Biochemist: The target is a stress-response A/B barrel domain-containing protein.

Target sequence: MIRHLGGFKFKDETTPEQIRYCFSELRAMVGQLPGLLKIEHGPHKSDEGLDEGLEHVFCMTFDSFESRDAYLPHPIHMERVELFGLYLERAIVLDFEPTPECTAAL

Starting nanobody, numbered sequentially: QVQLQESGGGLVQAGGSLRLSCAASGRTDSINVMGWFRQAPGKEREFVAAVNLKSGITYYADSVKGRFTISRDNAKNTVFLQMNSLKPEDTAVYYCAGYVFDSSSGNRKDGLYWGKGTQVTVSS

Structure prediction before any mutation:
Amino acid sequence: MIRHLGGFKFKDETTPEQIRYCFSELRAMVGQLPGLLKIEHGPHKSDEGLDEGLEHVFCMTFDSFESRDAYLPHPIHMERVELFGLYLERAIVLDFEPTPECTAAL
Amino acid sequence: QVQLQESGGGLVQAGGSLRLSCAASGRTDSINVMGWFRQAPGKEREFVAAVNLKSGITYYADSVKGRFTISRDNAKNTVFLQMNSLKPEDTAVYYCAGYVFDSSSGNRKDGLYWGKGTQVTVSS
């Protein structure tokens, strides 16, 4: 399974209501995109200061890199990119595949 | 630091064809998706078509399926929109869009980049 994760900093003038709307539209993608299994998001909660000023975090779980690649040009995604672009100052996105050999758990 | 330049717009009669081009320059190796949006006067900008530059996967708006074809050249930093069977409702400014995303290294300017737009006018 693939993790498509990242962080956002919204423009200073972006309101909490606008942020909530952006994330409600992000969540609405579940069930509309083949291979998108889950979306999680929340405000940044660390005091470590290693956040590069990013204020919100998201993680999307895809069943494969193929499904992630199909998501990128999909109109549902491109429409959300346009929406977030009204309000974002900066974004960072990172992808990886957690495998059994790259996983440790209790 | 990605620049997008559209070309190929113009005036055409209904039923005719046009081919739009969008050339990307600057830090183009970080562009993962290129596509087209359009905006008619008094309307919101709407999605037309996009292609994943790595996989070649394409998507089209329902209103253009079967009439428009998005493609890329072998250099992979130029995309084309072949517009056939044009209708008066296709009249709009067409904007090239590029989605910059670099999962292998931090990129300060990930996001959506826009061209200046090119006018397409379809007369009846």

Structural biologist: All structures and outcomes here are computed predictions, untested by experiment.

Biochemist: The binder's Val51, in CDR2, grazes target Pro73. I'm curious whether Val51Ile is predicted to hold the target more firmly than the parent sequence does.

Structural biologist: No, about as firmly. Isoleucine also just grazes Pro73, so its extra carbon seems to add nothing. Valine stays.

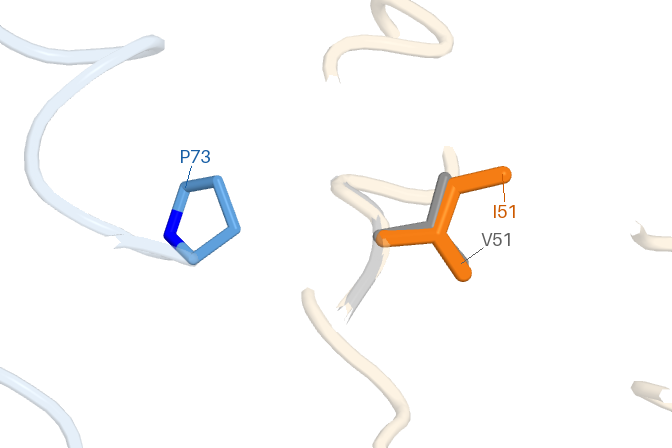
Val51Ile beside target Pro73, with the old side chain gray, the new one orange and target residues blue. Here and below, any dashes link polar atoms that lie close in one sampled model; only those that persist from model to model count as bonds in the text.

Biochemist: The binder's Ser103, in CDR3, has no steady target contact. Does Ser103Trp retain, exceed or fall short of the parent sequence's predicted binding?

Structural biologist: It falls short, and no reliable pose emerges. The bulky indole may crowd the target or disturb the loop, so serine stays.

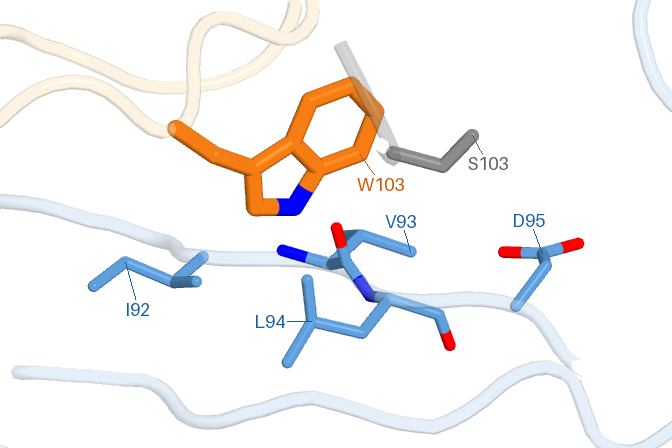
Ser103Trp laid onto the earlier pose, near target Ile92, Val93, Leu94 and Asp95.

Biochemist: In the binder's CDR2, Asn52 hydrogen-bonds to the backbone of target Asp69 and rests against Pro73. Were the binder to carry Asn52Ile, how would it fare?

Structural biologist: Likely worse than the parent sequence, with its placement uncertain. Isoleucine's side chain cannot hydrogen-bond, and its branching may fit poorly against the target backbone. Asparagine is kept.

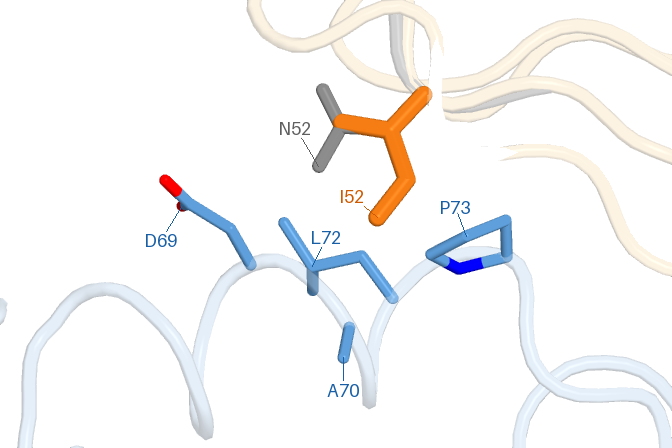
Asn52Ile laid onto the earlier pose, with target Asp69, Ala70, Leu72 and Pro73.

Biochemist: The binder's Tyr99, in CDR3, lies against His77 and Val81 on a target helix. Briefly, how does Tyr99Gln change binding?

Structural biologist: It boosts predicted binding greatly, and this variant becomes the parent sequence. Glutamine keeps the Val81 contact and hydrogen-bonds to His77, while the binder's framework Trp114 gains a hydrogen bond to target Glu82. In exchange, binder Asn52 loses its Asp69 bond and Pro73 contact, and binder Ile57 leaves target Ala70. The slimmer, polar side chain probably lets the binder settle better against this helix.

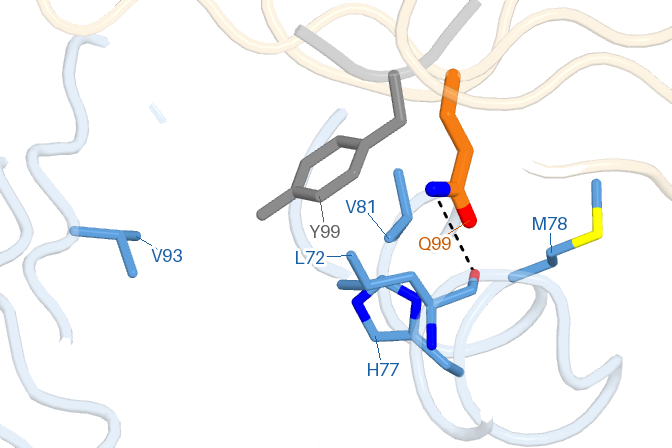
Tyr99Gln among target Leu72, His77, Met78, Val81 and Val93.

Biochemist: The binder's Asp110, in CDR3, brushes target Gly85, Arg90 and Ala91. Where does Asp110Pro land relative to the parent sequence?

Structural biologist: On par, by prediction. Proline sits against target Leu88, but that nonpolar contact brings no evident net benefit, and aspartate stays.

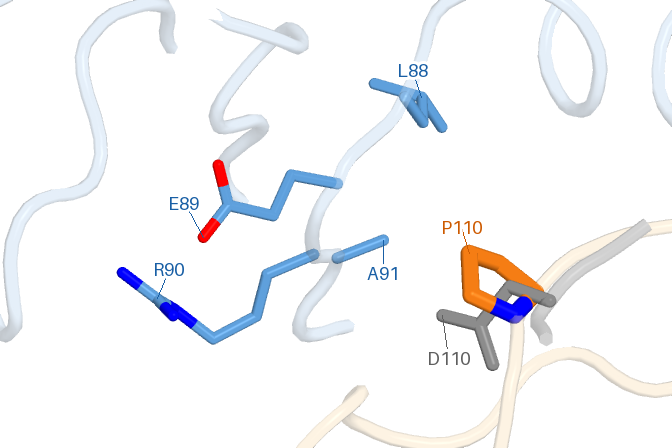
Asp110Pro with target Leu88, Glu89, Arg90 and Ala91.

Biochemist: Next door, the binder's Gly111 lightly touches target Val81 and Gly85. Would Gly111Glu leave the target bound more firmly?

Structural biologist: No, far less firmly in the prediction, and without a dependable pose. One possibility is that a carboxylate is unwelcome beside this largely nonpolar patch, with the target's acidic Glu82 nearby. Glycine stays.

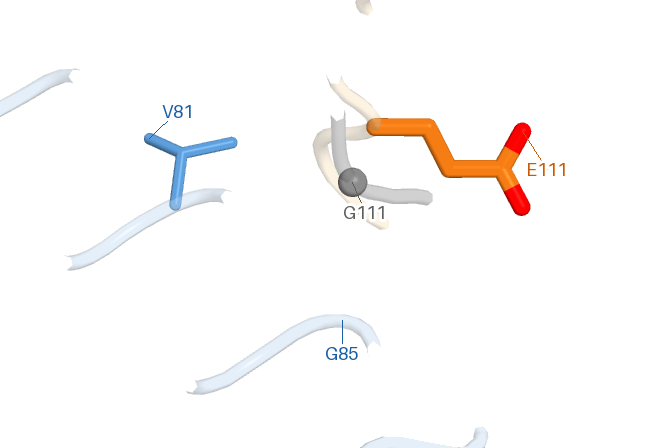
Gly111Glu beside target Val81 and Gly85.

Biochemist: The binder's Ser104, in CDR3, makes no lasting target contact. Does Ser104Gln retain, exceed or fall short of the parent sequence's binding?

Structural biologist: It is predicted to retain it. Glutamine finds no partner either, presumably remaining in solvent, and the edit is left behind.

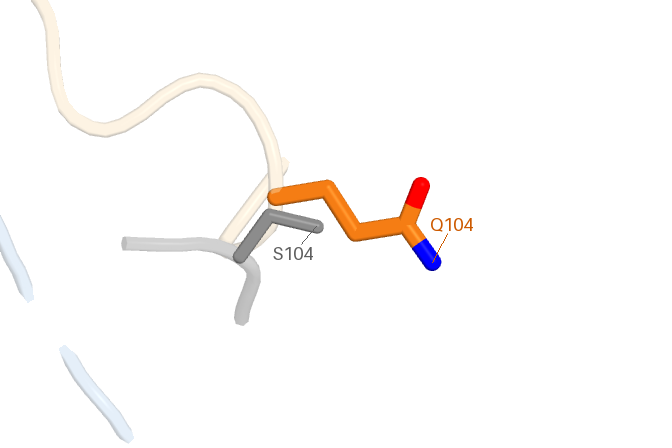
Ser104Gln, with no target residue close enough to draw.

Biochemist: The binder's Gln99 hydrogen-bonds to target His77 and touches Val81. How would the binder fare with Gln99Asn?

Structural biologist: Likely worse than the parent sequence. Asparagine keeps Val81 but loses the His77 bond, although binder Phe101 picks up target Ile92. One carbon shorter, the amide probably cannot reach as well. Glutamine stays.

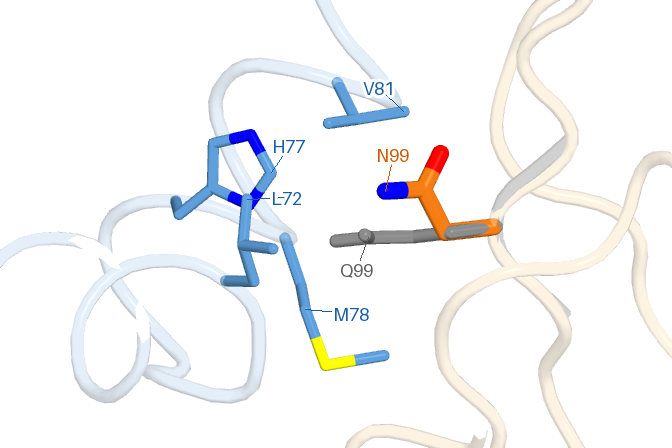
Gln99Asn with target Leu72, His77, Met78 and Val81.

Biochemist: The binder's Asn107, in CDR3, only skims target Glu89. What does Asn107Asp do to binding?

Structural biologist: It leaves predicted binding about as is. Aspartate has no steady contact, and the faint touch it gives up apparently matters little. Asparagine remains.

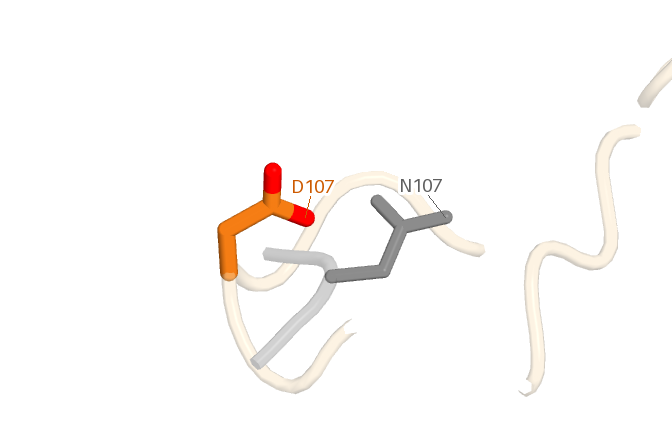
Asn107Asp, with the old binder laid onto the new pose and no target residue close enough to draw.

Biochemist: The binder's Lys109, also in CDR3, has no consistent partner on the target. Where does Lys109Phe land against the parent sequence?

Structural biologist: Above it in predicted binding, so it becomes the new parent sequence. Phenylalanine nestles among target Val81, Phe84, Gly85, Leu88, Arg90 and Ala91, and its backbone hydrogen-bonds to that of Glu89. Binder Asn107 now forms a backbone hydrogen bond with target Ala91 and touches Ile92, while binder Leu112 meets target Val81. The bond from binder Gln99 to target His77 is lost. I infer that the ring fills a hydrophobic groove between helix and strand, poorly suited to charged lysine, and draws the loop against the strand.

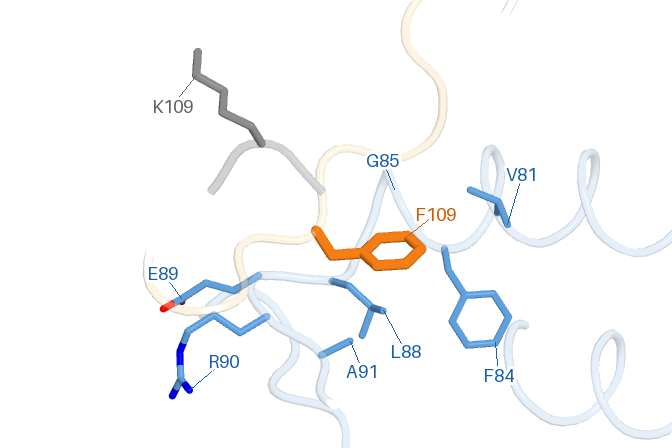
Lys109Phe, with the old binder laid onto the new pose, among target Val81, Phe84, Gly85, Leu88, Glu89, Arg90 and Ala91.

Biochemist: With the binder's Phe109 in that groove, I wonder whether Phe109Tyr holds the target more firmly.

Structural biologist: No, just about as firmly, by prediction. Tyrosine makes the same contacts, including the backbone bond to target Glu89. The ring seems to be what counts, with the hydroxyl merely tolerated. Phenylalanine stays.

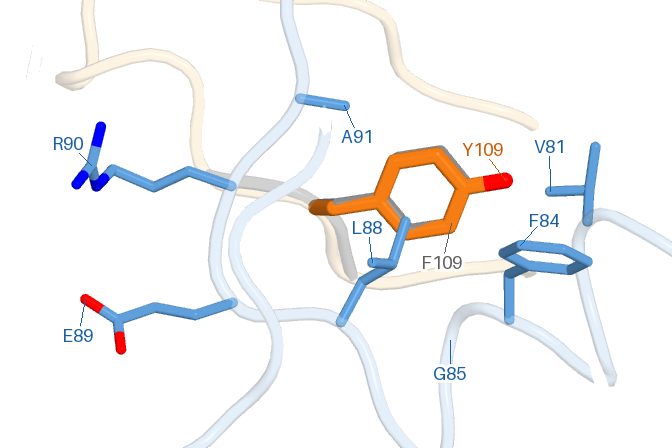
Phe109Tyr among target Val81, Phe84, Gly85, Leu88, Glu89, Arg90 and Ala91.

Biochemist: The binder's Val51 still grazes target Pro73. On the current parent sequence, does Val51Ile retain, exceed or fall short of its binding?

Structural biologist: It retains it in the model. The Pro73 contact remains marginal, so the CDR3 edits appear not to have opened any opportunity here. Valine is kept.

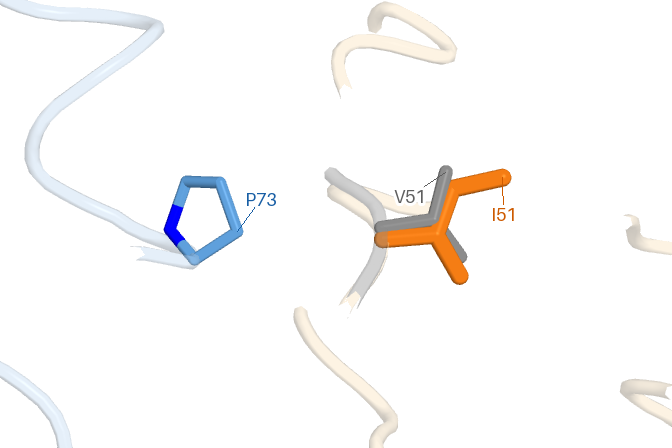
Val51Ile next to target Pro73.

Biochemist: The binder's Leu53, in CDR2, has no stable target contact. Were the binder to carry Leu53Trp, how would it fare?

Structural biologist: Likely better than the parent sequence, which it replaces. Tryptophan makes no stable contact either, though neighboring binder Asn52 gains one with target Leu72. An effect on the loop's shape is conceivable, but the contacts don't really explain the gain.

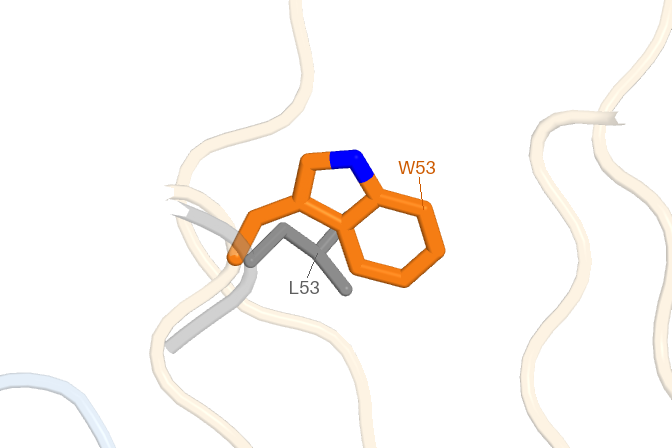
Leu53Trp, with no target residue near enough to draw.

Biochemist: The binder's Tyr59, in CDR2, lies across target Pro73, His74 and Pro75. How does Tyr59Phe change binding?

Structural biologist: Predicted binding is essentially unchanged. Phenylalanine covers the same residues, suggesting that the flat ring against the prolines does the work and the hydroxyl is dispensable. Tyrosine remains.

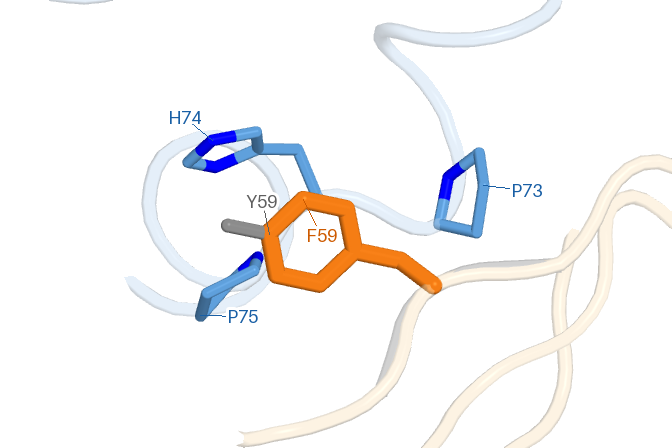
Tyr59Phe against target Pro73, His74 and Pro75.

Biochemist: Back to the binder's Gly111, which brushes target Val81 and Gly85. Where does Gly111His land relative to the parent sequence?

Structural biologist: On par in the prediction, so glycine stays. Histidine has no steady contact, but the loop's contacts shift. Binder Arg108 takes over the backbone bond to target Ala91 and lies against Arg90, bringing like charges close. Binder Asn107 loses that bond and its Ile92 contact, and binder Phe109 loses target Val81. Size alone therefore seems not to explain the glutamate result, though the parent sequence has changed since then.

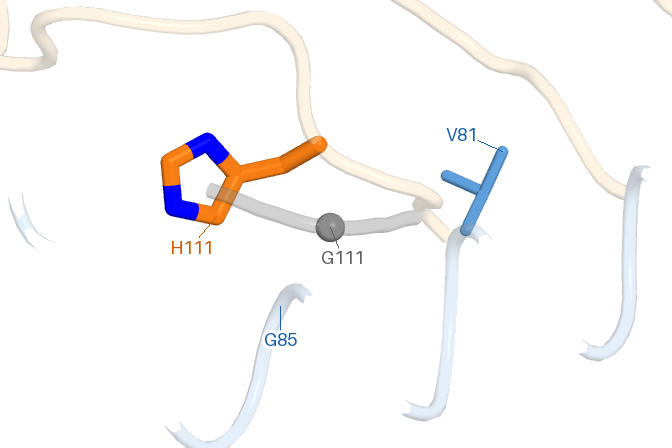
Gly111His near target Val81 and Gly85.

Biochemist: The binder's Ser55, in CDR2, rests against target Asp69. Is the target bound more firmly with Ser55Ile?

Structural biologist: No, about as firmly, according to the model. Isoleucine only skims Asp69, while binder Asn32 gains a contact with target Leu72. These small changes may offset each other, and serine stays.

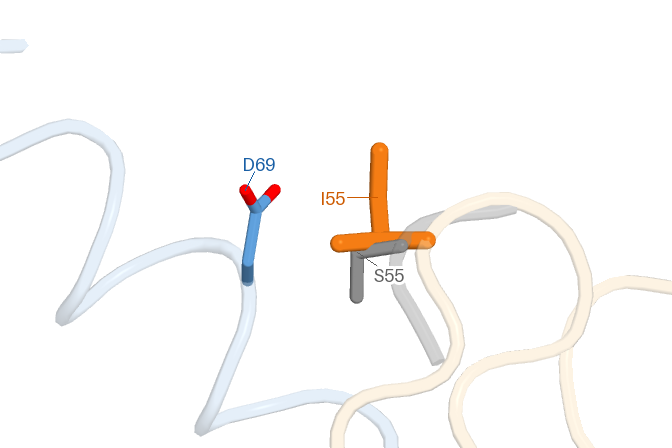
Ser55Ile beside target Asp69.

Biochemist: Which design comes out best overall?

Structural biologist: The one carrying Tyr99Gln, Lys109Phe and Leu53Trp. Its predicted binding is far better than that of the starting nanobody, and its interface is modelled with confidence.

Final sequence: QVQLQESGGGLVQAGGSLRLSCAASGRTDSINVMGWFRQAPGKEREFVAAVNWKSGITYYADSVKGRFTISRDNAKNTVFLQMNSLKPEDTAVYYCAGQVFDSSSGNRFDGLYWGKGTQVTVSS

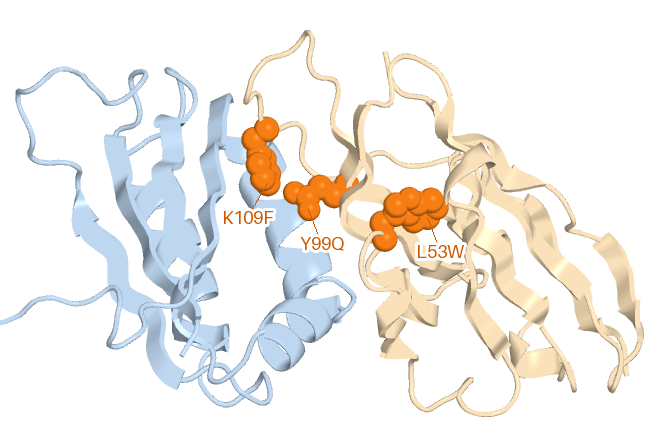
The whole final complex, with the target pale blue, the binder pale orange and side chains that differ from the start as orange spheres.

Biochemist: What does this target want from a binder?

Structural biologist: The predictions favor an aromatic ring at binder position 109, phenylalanine or tyrosine, in the groove lined by target Val81, Phe84 and Leu88, with CDR3 backbone bonds to target Glu89 and Ala91. At binder position 99, beside target Val81, they favor glutamine over tyrosine or asparagine, although its His77 bond does not persist.

In CDR2 they favor Asn52, whose bond to the target's Asp69 backbone is present again in the final model, and a ring at 59 over the target's prolines. Trp53 is favored for unclear reasons. Binder Val33, Phe37 and Leu112 cover target Met78, and binder Phe47 meets Pro75. Target Glu82 takes a salt bridge from binder Arg45 and a hydrogen bond from Trp114. These supporting positions are not varied, so their importance is inferred from contacts alone.

The predictions argue against isoleucine at binder position 52, tryptophan at 103 and above all glutamate at 111, while the edits tried at 51, 55, 104, 107 and 110 make little difference.